# Reading a two-helix grip on a Cro/Cl family regulator, swap by swap

The target is a Cro/Cl family transcriptional regulator from Halieaceae; the sequence shown may be one domain of it. Regulators of this family typically bind DNA.

Target sequence: MTIEEVLKIWTPARLSEVLGTSIQNVCGWMREDRIPMGRQYELQVKSGGRLQASNFDPERDYLANGQRRGRRQP

The binder is a 79-residue minibinder.

Starting design: MSEKAMRKLRRLLKLLKDLVSQFAELLKNPSPEDREKHREEREVIRSLIEEFEEEIKENPVSEETRKAFEEIKRVFNSL

The two are predicted to dock like this:
């Protein structure tokens, strides 16, 4: 799940209350677009399954086009 | 400027647009029970504005992006 999907259900303030976490932690997730996996499972349950936990991160995926990871134009 | 920084700035701008719009709707029908949540929501928006401002110091953006950001700040400050 992305933070944008979560914020369609709960405002940041409500989200911090629902999870029992600080508003500063929620802000951090918004900055990085990354919710800790344990929190993602909590939100999956509390959303009745509307949100689904995801461990996939496409930015870590292998770069295509025959080049190997780490090769960039100078 | 990095591609990661540009993606972050675009994401922050979208979040700010959505949050300011949601906040404006909340303030049209304020609930006394939600006053602390309104204060926290204002703090979140302010924090993301500050993050955007820090990021553009090291990663300059287009005039179009800067104008969009300034408009979001103007609307937020009017609330």
């Amino acid at each position: 799940m992305t933070i944008e999907e979560v914020l369609k259900i709960w405002t940041p303030a409500r989200l911090s209350e629902v999870l029992g976490t600080s508003i500063q932690n929620v802000c951090g997730w918004m900055r990085e677009d990354r919710i800790p996996m344990g929190r993602q499972y909590e939100l999956q349950v509390k959303s009745g399954g509307r949100l689904q936990a995801s461990n996939f991160d496409p930015e870590r995926d292998y770069l295509a086009n025959g080049q190997r990871r780490g090769r960039r134009q100078p | 400027m990095s591609e990661k920084a540009m993606r972050k700035l675009r994401r922050l701008l979208k979040l700010l647009k959505d949050l300011v719009s949601q906040f404006a709707e909340l303030l049209k029908n304020p609930s006394p029970e939600d006053r602390e949540k309104h204060r926290e929501e204002r703090e979140v928006i302010r924090s993301l504005i500050e993050e955007f401002e820090e990021e553009i110091k090291e990663n300059p953006v287009s005039e179009e992006t800067r104008k969009a950001f300034e408009e979001i700040k103007r609307v937020f400050n009017s609330l």

No lab measurement stands behind anything here: the structures are computed, and each effect is called from how a structure prediction model rates the interface.

In the starting model, two binder helices hold the target. On helix 1, R7 forms a salt bridge with the target's E59, R11 hydrogen-bonds to the backbone of M30 and R31, and L19 rests on P12. On helix 2, K37 pairs with E17, E41 lies against P12, and V44 fills a greasy patch made by P12, I23, C27 and M30. Further along, S47 and E51 both reach R31, and L48 touches M30.

Each candidate below changes the best design so far.

## E3L

Q: Is E3L, near the start of binder helix 1, harmful or helpful to the complex with the target?

A: Neither; it is predicted to be roughly neutral, so the starting design stays. E3 has no steady contact with the target, and neither does L3. The E51 salt bridge with target R31 drops out of the model, yet the rating hardly moves. With no partner at position 3, a change from charged to greasy probably has little to act on.

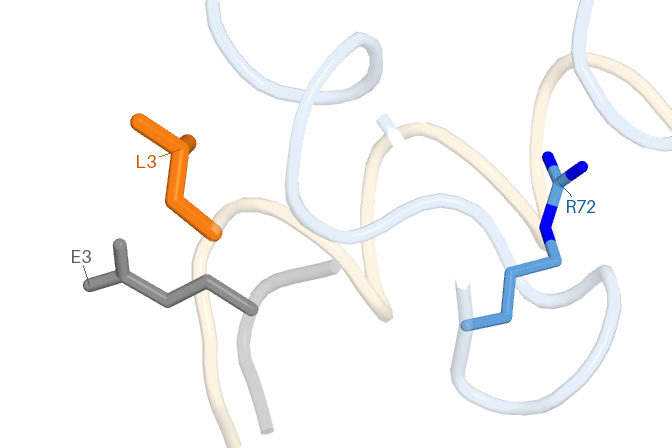
The E3L swap on the binder, old side chain in gray and new one in orange, with target residue R72 in blue. In every panel, a dashed line is a polar contact in that particular model; the discussion ignores those that don't recur across predictions.

## R7Y

Q: Would the R7Y substitution on helix 1 tend to improve or spoil binding to the target?

A: It seems to do neither, by prediction, and the starting design stays. R7 has a salt bridge with target E59; Y7 gives that up and hydrogen-bonds to D33 instead. The E51 link to R31 is also lost. One polar contact replacing another may explain the near-even result.

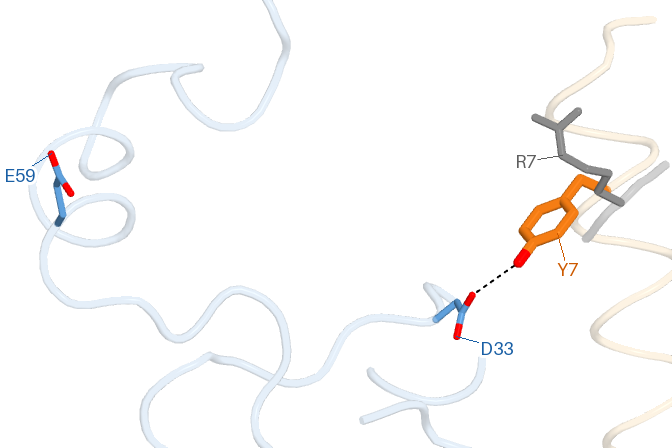
The R7Y swap, with target residues D33 and E59.

## K4R + E41D

Q: Tag the K4R + E41D variant, with one swap on each helix, as better, worse or tie.

A: Better, and by a large predicted margin; both swaps are kept. Position 4 touches nothing steadily before or after. At position 41, E41 only lies against target P12, while the shorter D41 hydrogen-bonds to T11 and to the backbone of A13. Those new polar contacts are the likeliest source of the gain, though the two swaps were not tested apart.

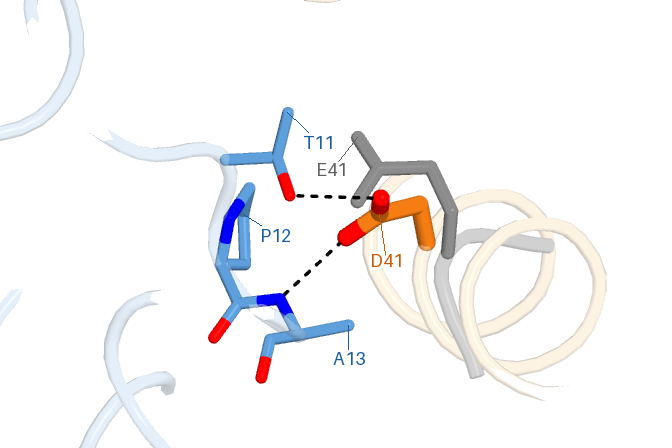
The E41D swap, with target residues T11, P12 and A13.

## R4K + D41N

Q: Compared with the best design so far, does the R4K + D41N version improve binding to the target?

A: No, predicted binding declines sharply, and the best design stands. The model no longer settles on a reliable placement, so the new contacts can't be read. What is at stake is D41's hold on T11 and the A13 backbone. Asparagine is similar in size but lacks the negative charge, which may matter here; R4K came along too, so the blame can't be assigned.

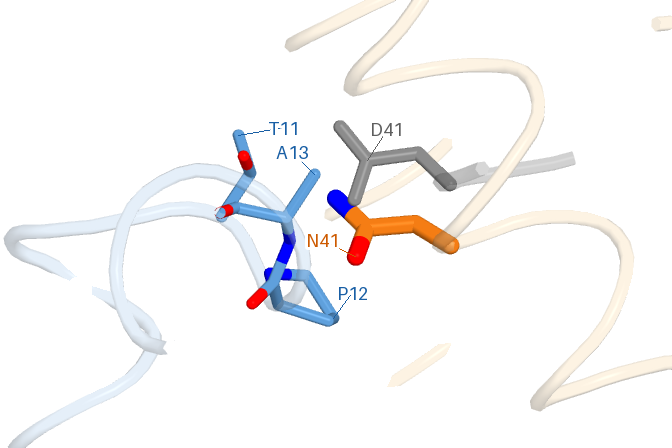
The D41N swap laid onto the earlier design's pose, with target residues T11, P12 and A13.

## R11Q + L48R

Q: In what direction, if any, would R11Q + L48R move binding to the target?

A: Downward, by a large predicted step, so neither swap is kept. Before the change, R11 pairs with target D33 and hydrogen-bonds to the backbone of R31, while L48 makes only slight contact with M30. Afterwards the placement is unreliable. Glutamine can't form R11's salt bridge, and R48 brings a charge near a greasy methionine; either could contribute.

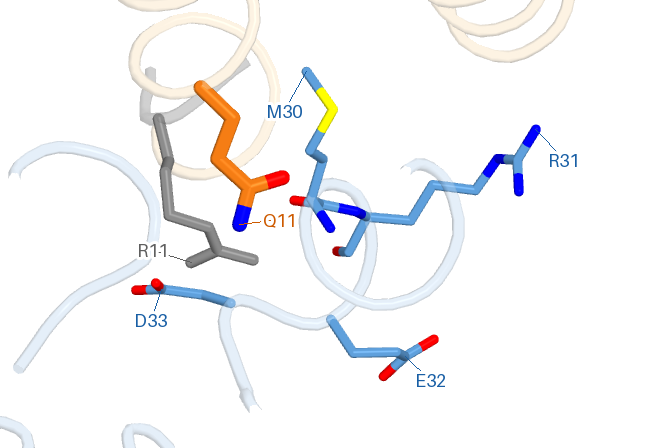
The R11Q swap laid onto the earlier design's pose, with target residues M30, R31, E32 and D33.

## K8L

Q: Is K8L, on helix 1, harmful or helpful to the complex with the target?

A: Harmful, with a large predicted loss, and K8 stays. Neither K8 nor L8 has a steady target contact, but the binder takes up a different pose. The contacts at this position don't explain why.

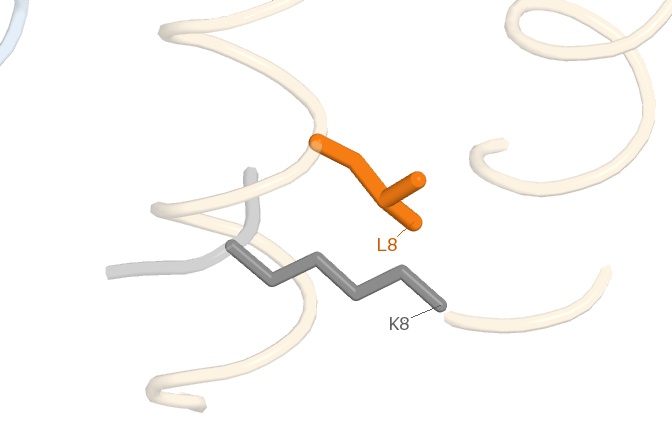
The K8L swap, with the old binder laid onto the new pose and no target residue close enough to draw.

## D18I

Q: Does the D18I substitution, midway along helix 1, tend to improve or spoil binding to the target?

A: It tends to improve it, according to the prediction, and I18 joins the best design. D18 makes only slight contact with target E4, whereas I18 lies against both E4 and L7. Removing a negative charge beside E4 and adding a greasy surface for L7 plausibly helps. Around it, R11 gains a salt bridge with E4, L19 reaches L7 and Q22 meets T11, although R11 and S47 each lose a hydrogen bond to R31.

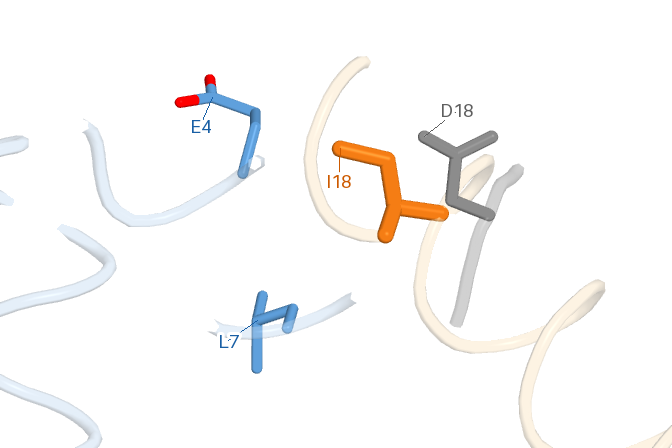
The D18I swap, with target residues E4 and L7.

## R11D + L19M

Q: Tag the R11D + L19M variant, both swaps on helix 1, as better, worse or tie.

A: Worse, and by a wide predicted margin; the best design is unchanged. R11 has salt bridges with target E4 and D33, and D11 keeps no steady contact. M19 still touches L7 and P12 and adds M30, but the pose shifts. Putting a negative charge near two acidic residues is a likely problem, though the pair was tested only together.

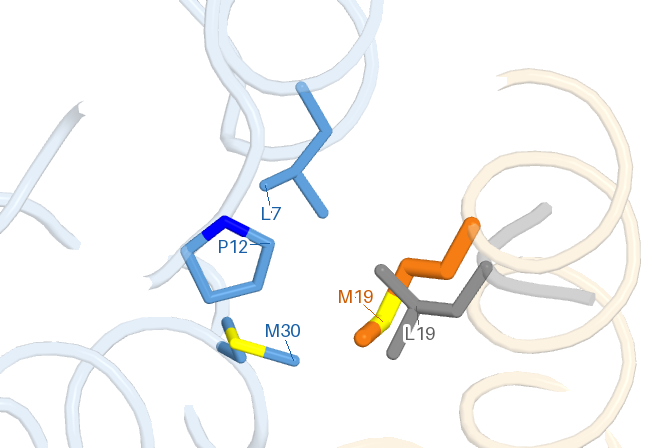
The L19M swap, with target residues L7, P12 and M30.

## R11M + D41N

Q: Set against the best design so far, has the R11M + D41N version improved binding to the target?

A: No, predicted binding falls a long way, and both swaps are dropped. The modelled placement is again unreliable. The swaps put R11's salt bridges to E4 and D33 at risk along with D41's hydrogen bonds to T11 and the A13 backbone. Each swap removes a charge, but their shares in the loss can't be separated.

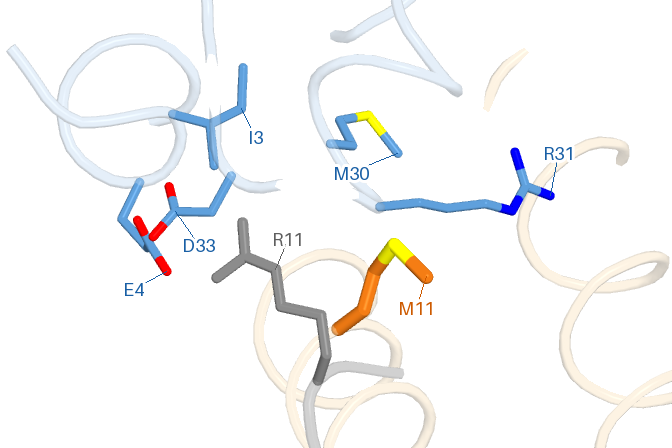
The R11M swap laid onto the earlier design's pose, with target residues I3, E4, M30, R31 and D33.

## R11I + L15Q

Q: Which way, if any, would R11I + L15Q move binding to the target?

A: No direction; it stays put in the prediction, and the best design stands. I11 loses R11's salt bridges but lies against target R31 and D33. Q15 keeps L15's contact with M30, adds I3, and hydrogen-bonds to D33 and the M30 backbone. K14 switches its salt bridge from E4 to D33. The new polar contacts may offset the lost ones.

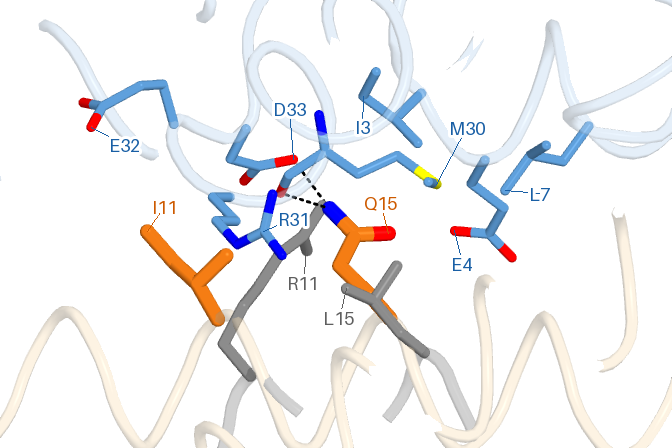
The R11I and L15Q swaps, with target residues I3, E4, L7, M30, R31, E32 and D33.

## Q22S + D34Y

Q: Is Q22S + D34Y harmful or helpful to the complex with the target?

A: Harmful, with a large predicted drop, so Q22 and D34 remain. Q22 hydrogen-bonds to the target's L7 backbone and touches T11; D34, in the loop between the helices, pairs with R14. The new placement can't be trusted. Tyrosine can't replace D34's charge and serine is shorter than glutamine, so either swap may be at fault.

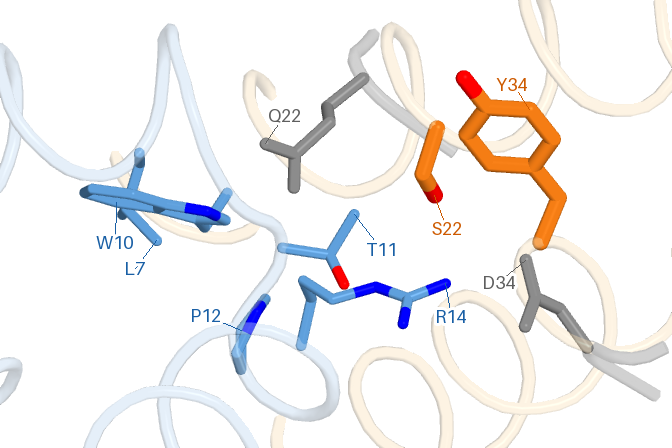
The Q22S and D34Y swaps laid onto the earlier design's pose, with target residues L7, W10, T11, P12 and R14.

## L19Y + L26F

Q: Would swapping in L19Y + L26F tend to improve binding to the target or spoil it?

A: It tends to spoil it, and the predicted effect is large; both leucines stay. Y19 exchanges L19's contact with target L7 for one with M30, while F26 spreads from T11 to I9 and W10. Contacts from K14, Q22 and V44 disappear. The bulkier rings may crowd their neighbours, a cost that extra contact at position 26 doesn't repay.

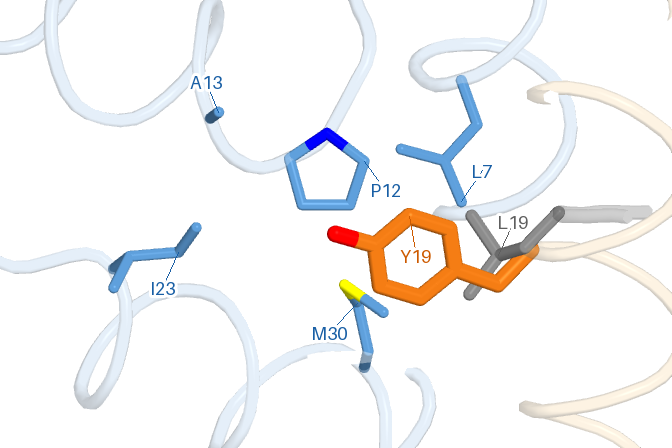
The L19Y swap, with target residues L7, P12, A13, I23 and M30.

## L19A + L26V

Q: Tag the L19A + L26V variant, which trims the same two positions, as better, worse or tie.

A: Tie, by prediction, and the best design is kept. A19 loses L19's contacts with target L7 and P12, and V26 makes only slight contact with T11. In return, I18 reaches K8 and V44 meets M30. Smaller greasy side chains seem tolerable here, perhaps because neighbours make up the difference.

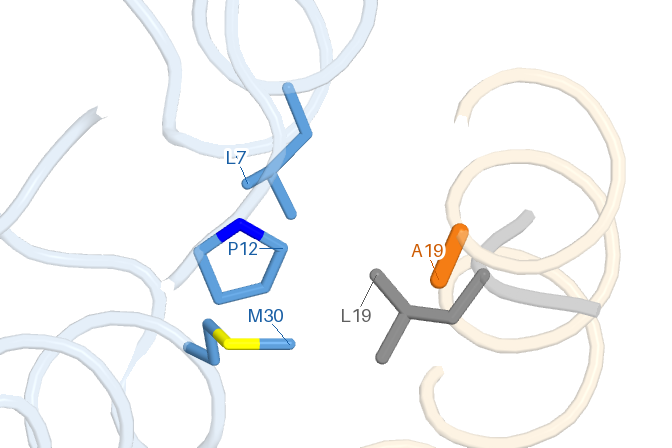
The L19A swap, with target residues L7, P12 and M30.

## V44L

Q: Measured against the best design so far, does the V44L version improve binding to the target?

A: No, predicted binding declines, and V44 stays. L44 keeps V44's contacts with target P12, I23 and C27 and even adds M30. Elsewhere, R11 loses its links to E4 and the M30 backbone, and K14 pulls away from E4. The larger side chain may fit this spot less easily, at the expense of helix 1.

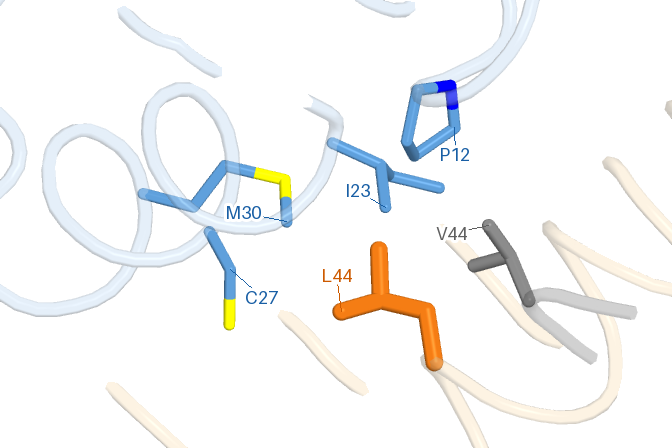
The V44L swap, with target residues P12, I23, C27 and M30.

## R7Y + R11L

Q: In what direction would R7Y + R11L, both on helix 1, move binding to the target?

A: Upward, the prediction says, and both swaps are kept. In the best design so far, R7 no longer holds the target. Y7 lies against D33, P58, E59 and Y62 and hydrogen-bonds to D33 and the E59 backbone. L11 gives up R11's salt bridges and keeps only D33. R4 now pairs with E59. The tyrosine's broad, partly polar surface may outweigh the lost charges, but the swaps are not separated in this setting.

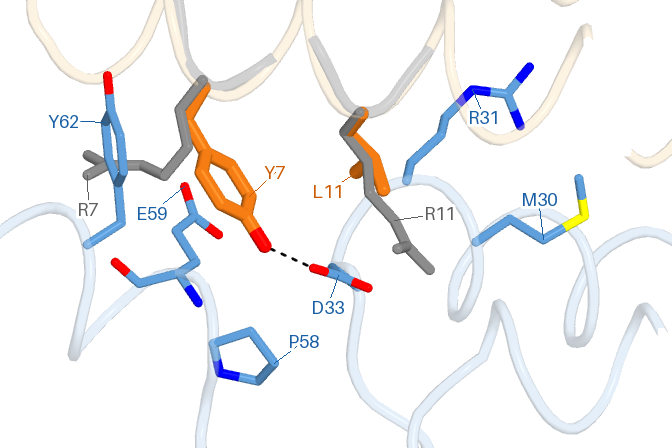
The R11L and R7Y swaps, with the old binder laid onto the new pose and target residues M30, R31, D33, P58, E59 and Y62.

## M1G

Q: Is M1G, at the binder's very first residue, harmful or helpful to the complex with the target?

A: Harmful, by prediction, so M1 stays. Neither M1 nor G1 has a steady target contact, and nothing in the contacts accounts for the decline.

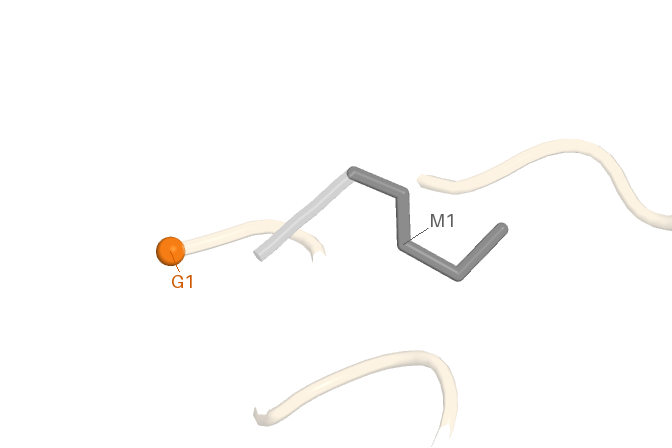
The M1G swap, with the old binder laid onto the new pose and no target residue close enough to draw.

## L11K + D41L

Q: Do the L11K + D41L substitutions tend to improve or spoil binding to the target?

A: They tend to spoil it, with a large predicted loss, and neither is kept. K11 stays against target D33 and gains a hydrogen bond to the R31 backbone. L41, however, loses D41's hydrogen bonds to T11 and the A13 backbone and touches only P12. A greasy side chain can't make those polar contacts, which probably matters, though the swaps came as a pair.

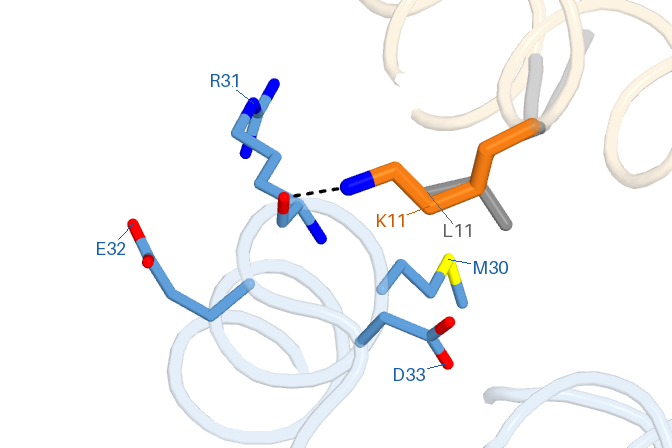
The L11K swap, with target residues M30, R31, E32 and D33.

## L11M + L15S

Q: Tag the L11M + L15S variant, two swaps on helix 1, as better, worse or tie.

A: Worse, and far worse by prediction; L11 and L15 remain. M11 touches target R31 as well as D33, but S15 makes only slight contact with M30, and Y7 trades D33 for E32. The small, polar serine gives M30 little greasy surface, a plausible weakness, though M11 could share the blame.

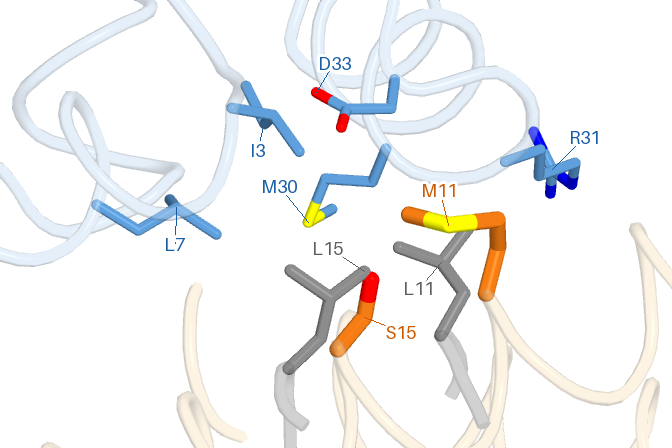
The L11M and L15S swaps, with target residues I3, L7, M30, R31 and D33.

## The best design overall

The overall best is the starting design plus K4R, R7Y, R11L, D18I and E41D. It is predicted to be far better than the start, with a confident modelled interface. Whether it really binds is unknown.

Final design: MSERAMYKLRLLLKLLKILVSQFAELLKNPSPEDREKHREDREVIRSLIEEFEEEIKENPVSEETRKAFEEIKRVFNSL

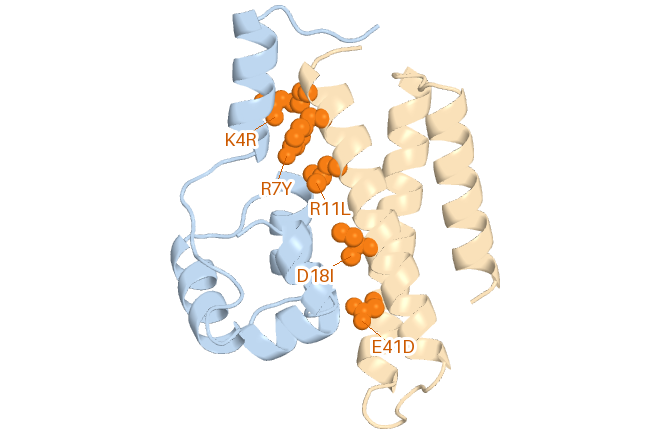
The whole final complex, target in pale blue and binder in pale orange, with the side chains that differ from the start as orange spheres.

## What this target wants from a binder

The predictions favor an aspartate at position 41, facing target T11 and A13. Every candidate that replaces D41 with asparagine or leucine fares far worse, although each carries a second swap.

On helix 1, they favor a greasy residue at 18, beside E4 and L7; D18I is the clearest lesson because it was tested alone. Tyrosine at 7 suits the patch around D33, P58, E59 and Y62, but its value depends on context: alone on the starting design, it was neutral. Position 11 accepts leucine in the final design, and isoleucine came out even alongside L15Q. Aspartate there, near E4 and D33, looks unwise. The failures with glutamine, methionine and lysine all came with other swaps, so they remain open.

Valine at 44 fits the greasy patch of P12, I23, C27 and M30 better than leucine does. Position 15 should keep contact with M30, through leucine or perhaps glutamine. At 19 and 26, trimming looks safer than adding aromatic bulk. The charged pairs from K14 to E4, K37 to E17, D34 to R14 and E51 to R31 match the target's charges and are sensible to keep, though most were never tested directly.

Finally, residues without contacts aren't automatically free to change: K8L and M1G both lose ground for reasons the contacts don't show.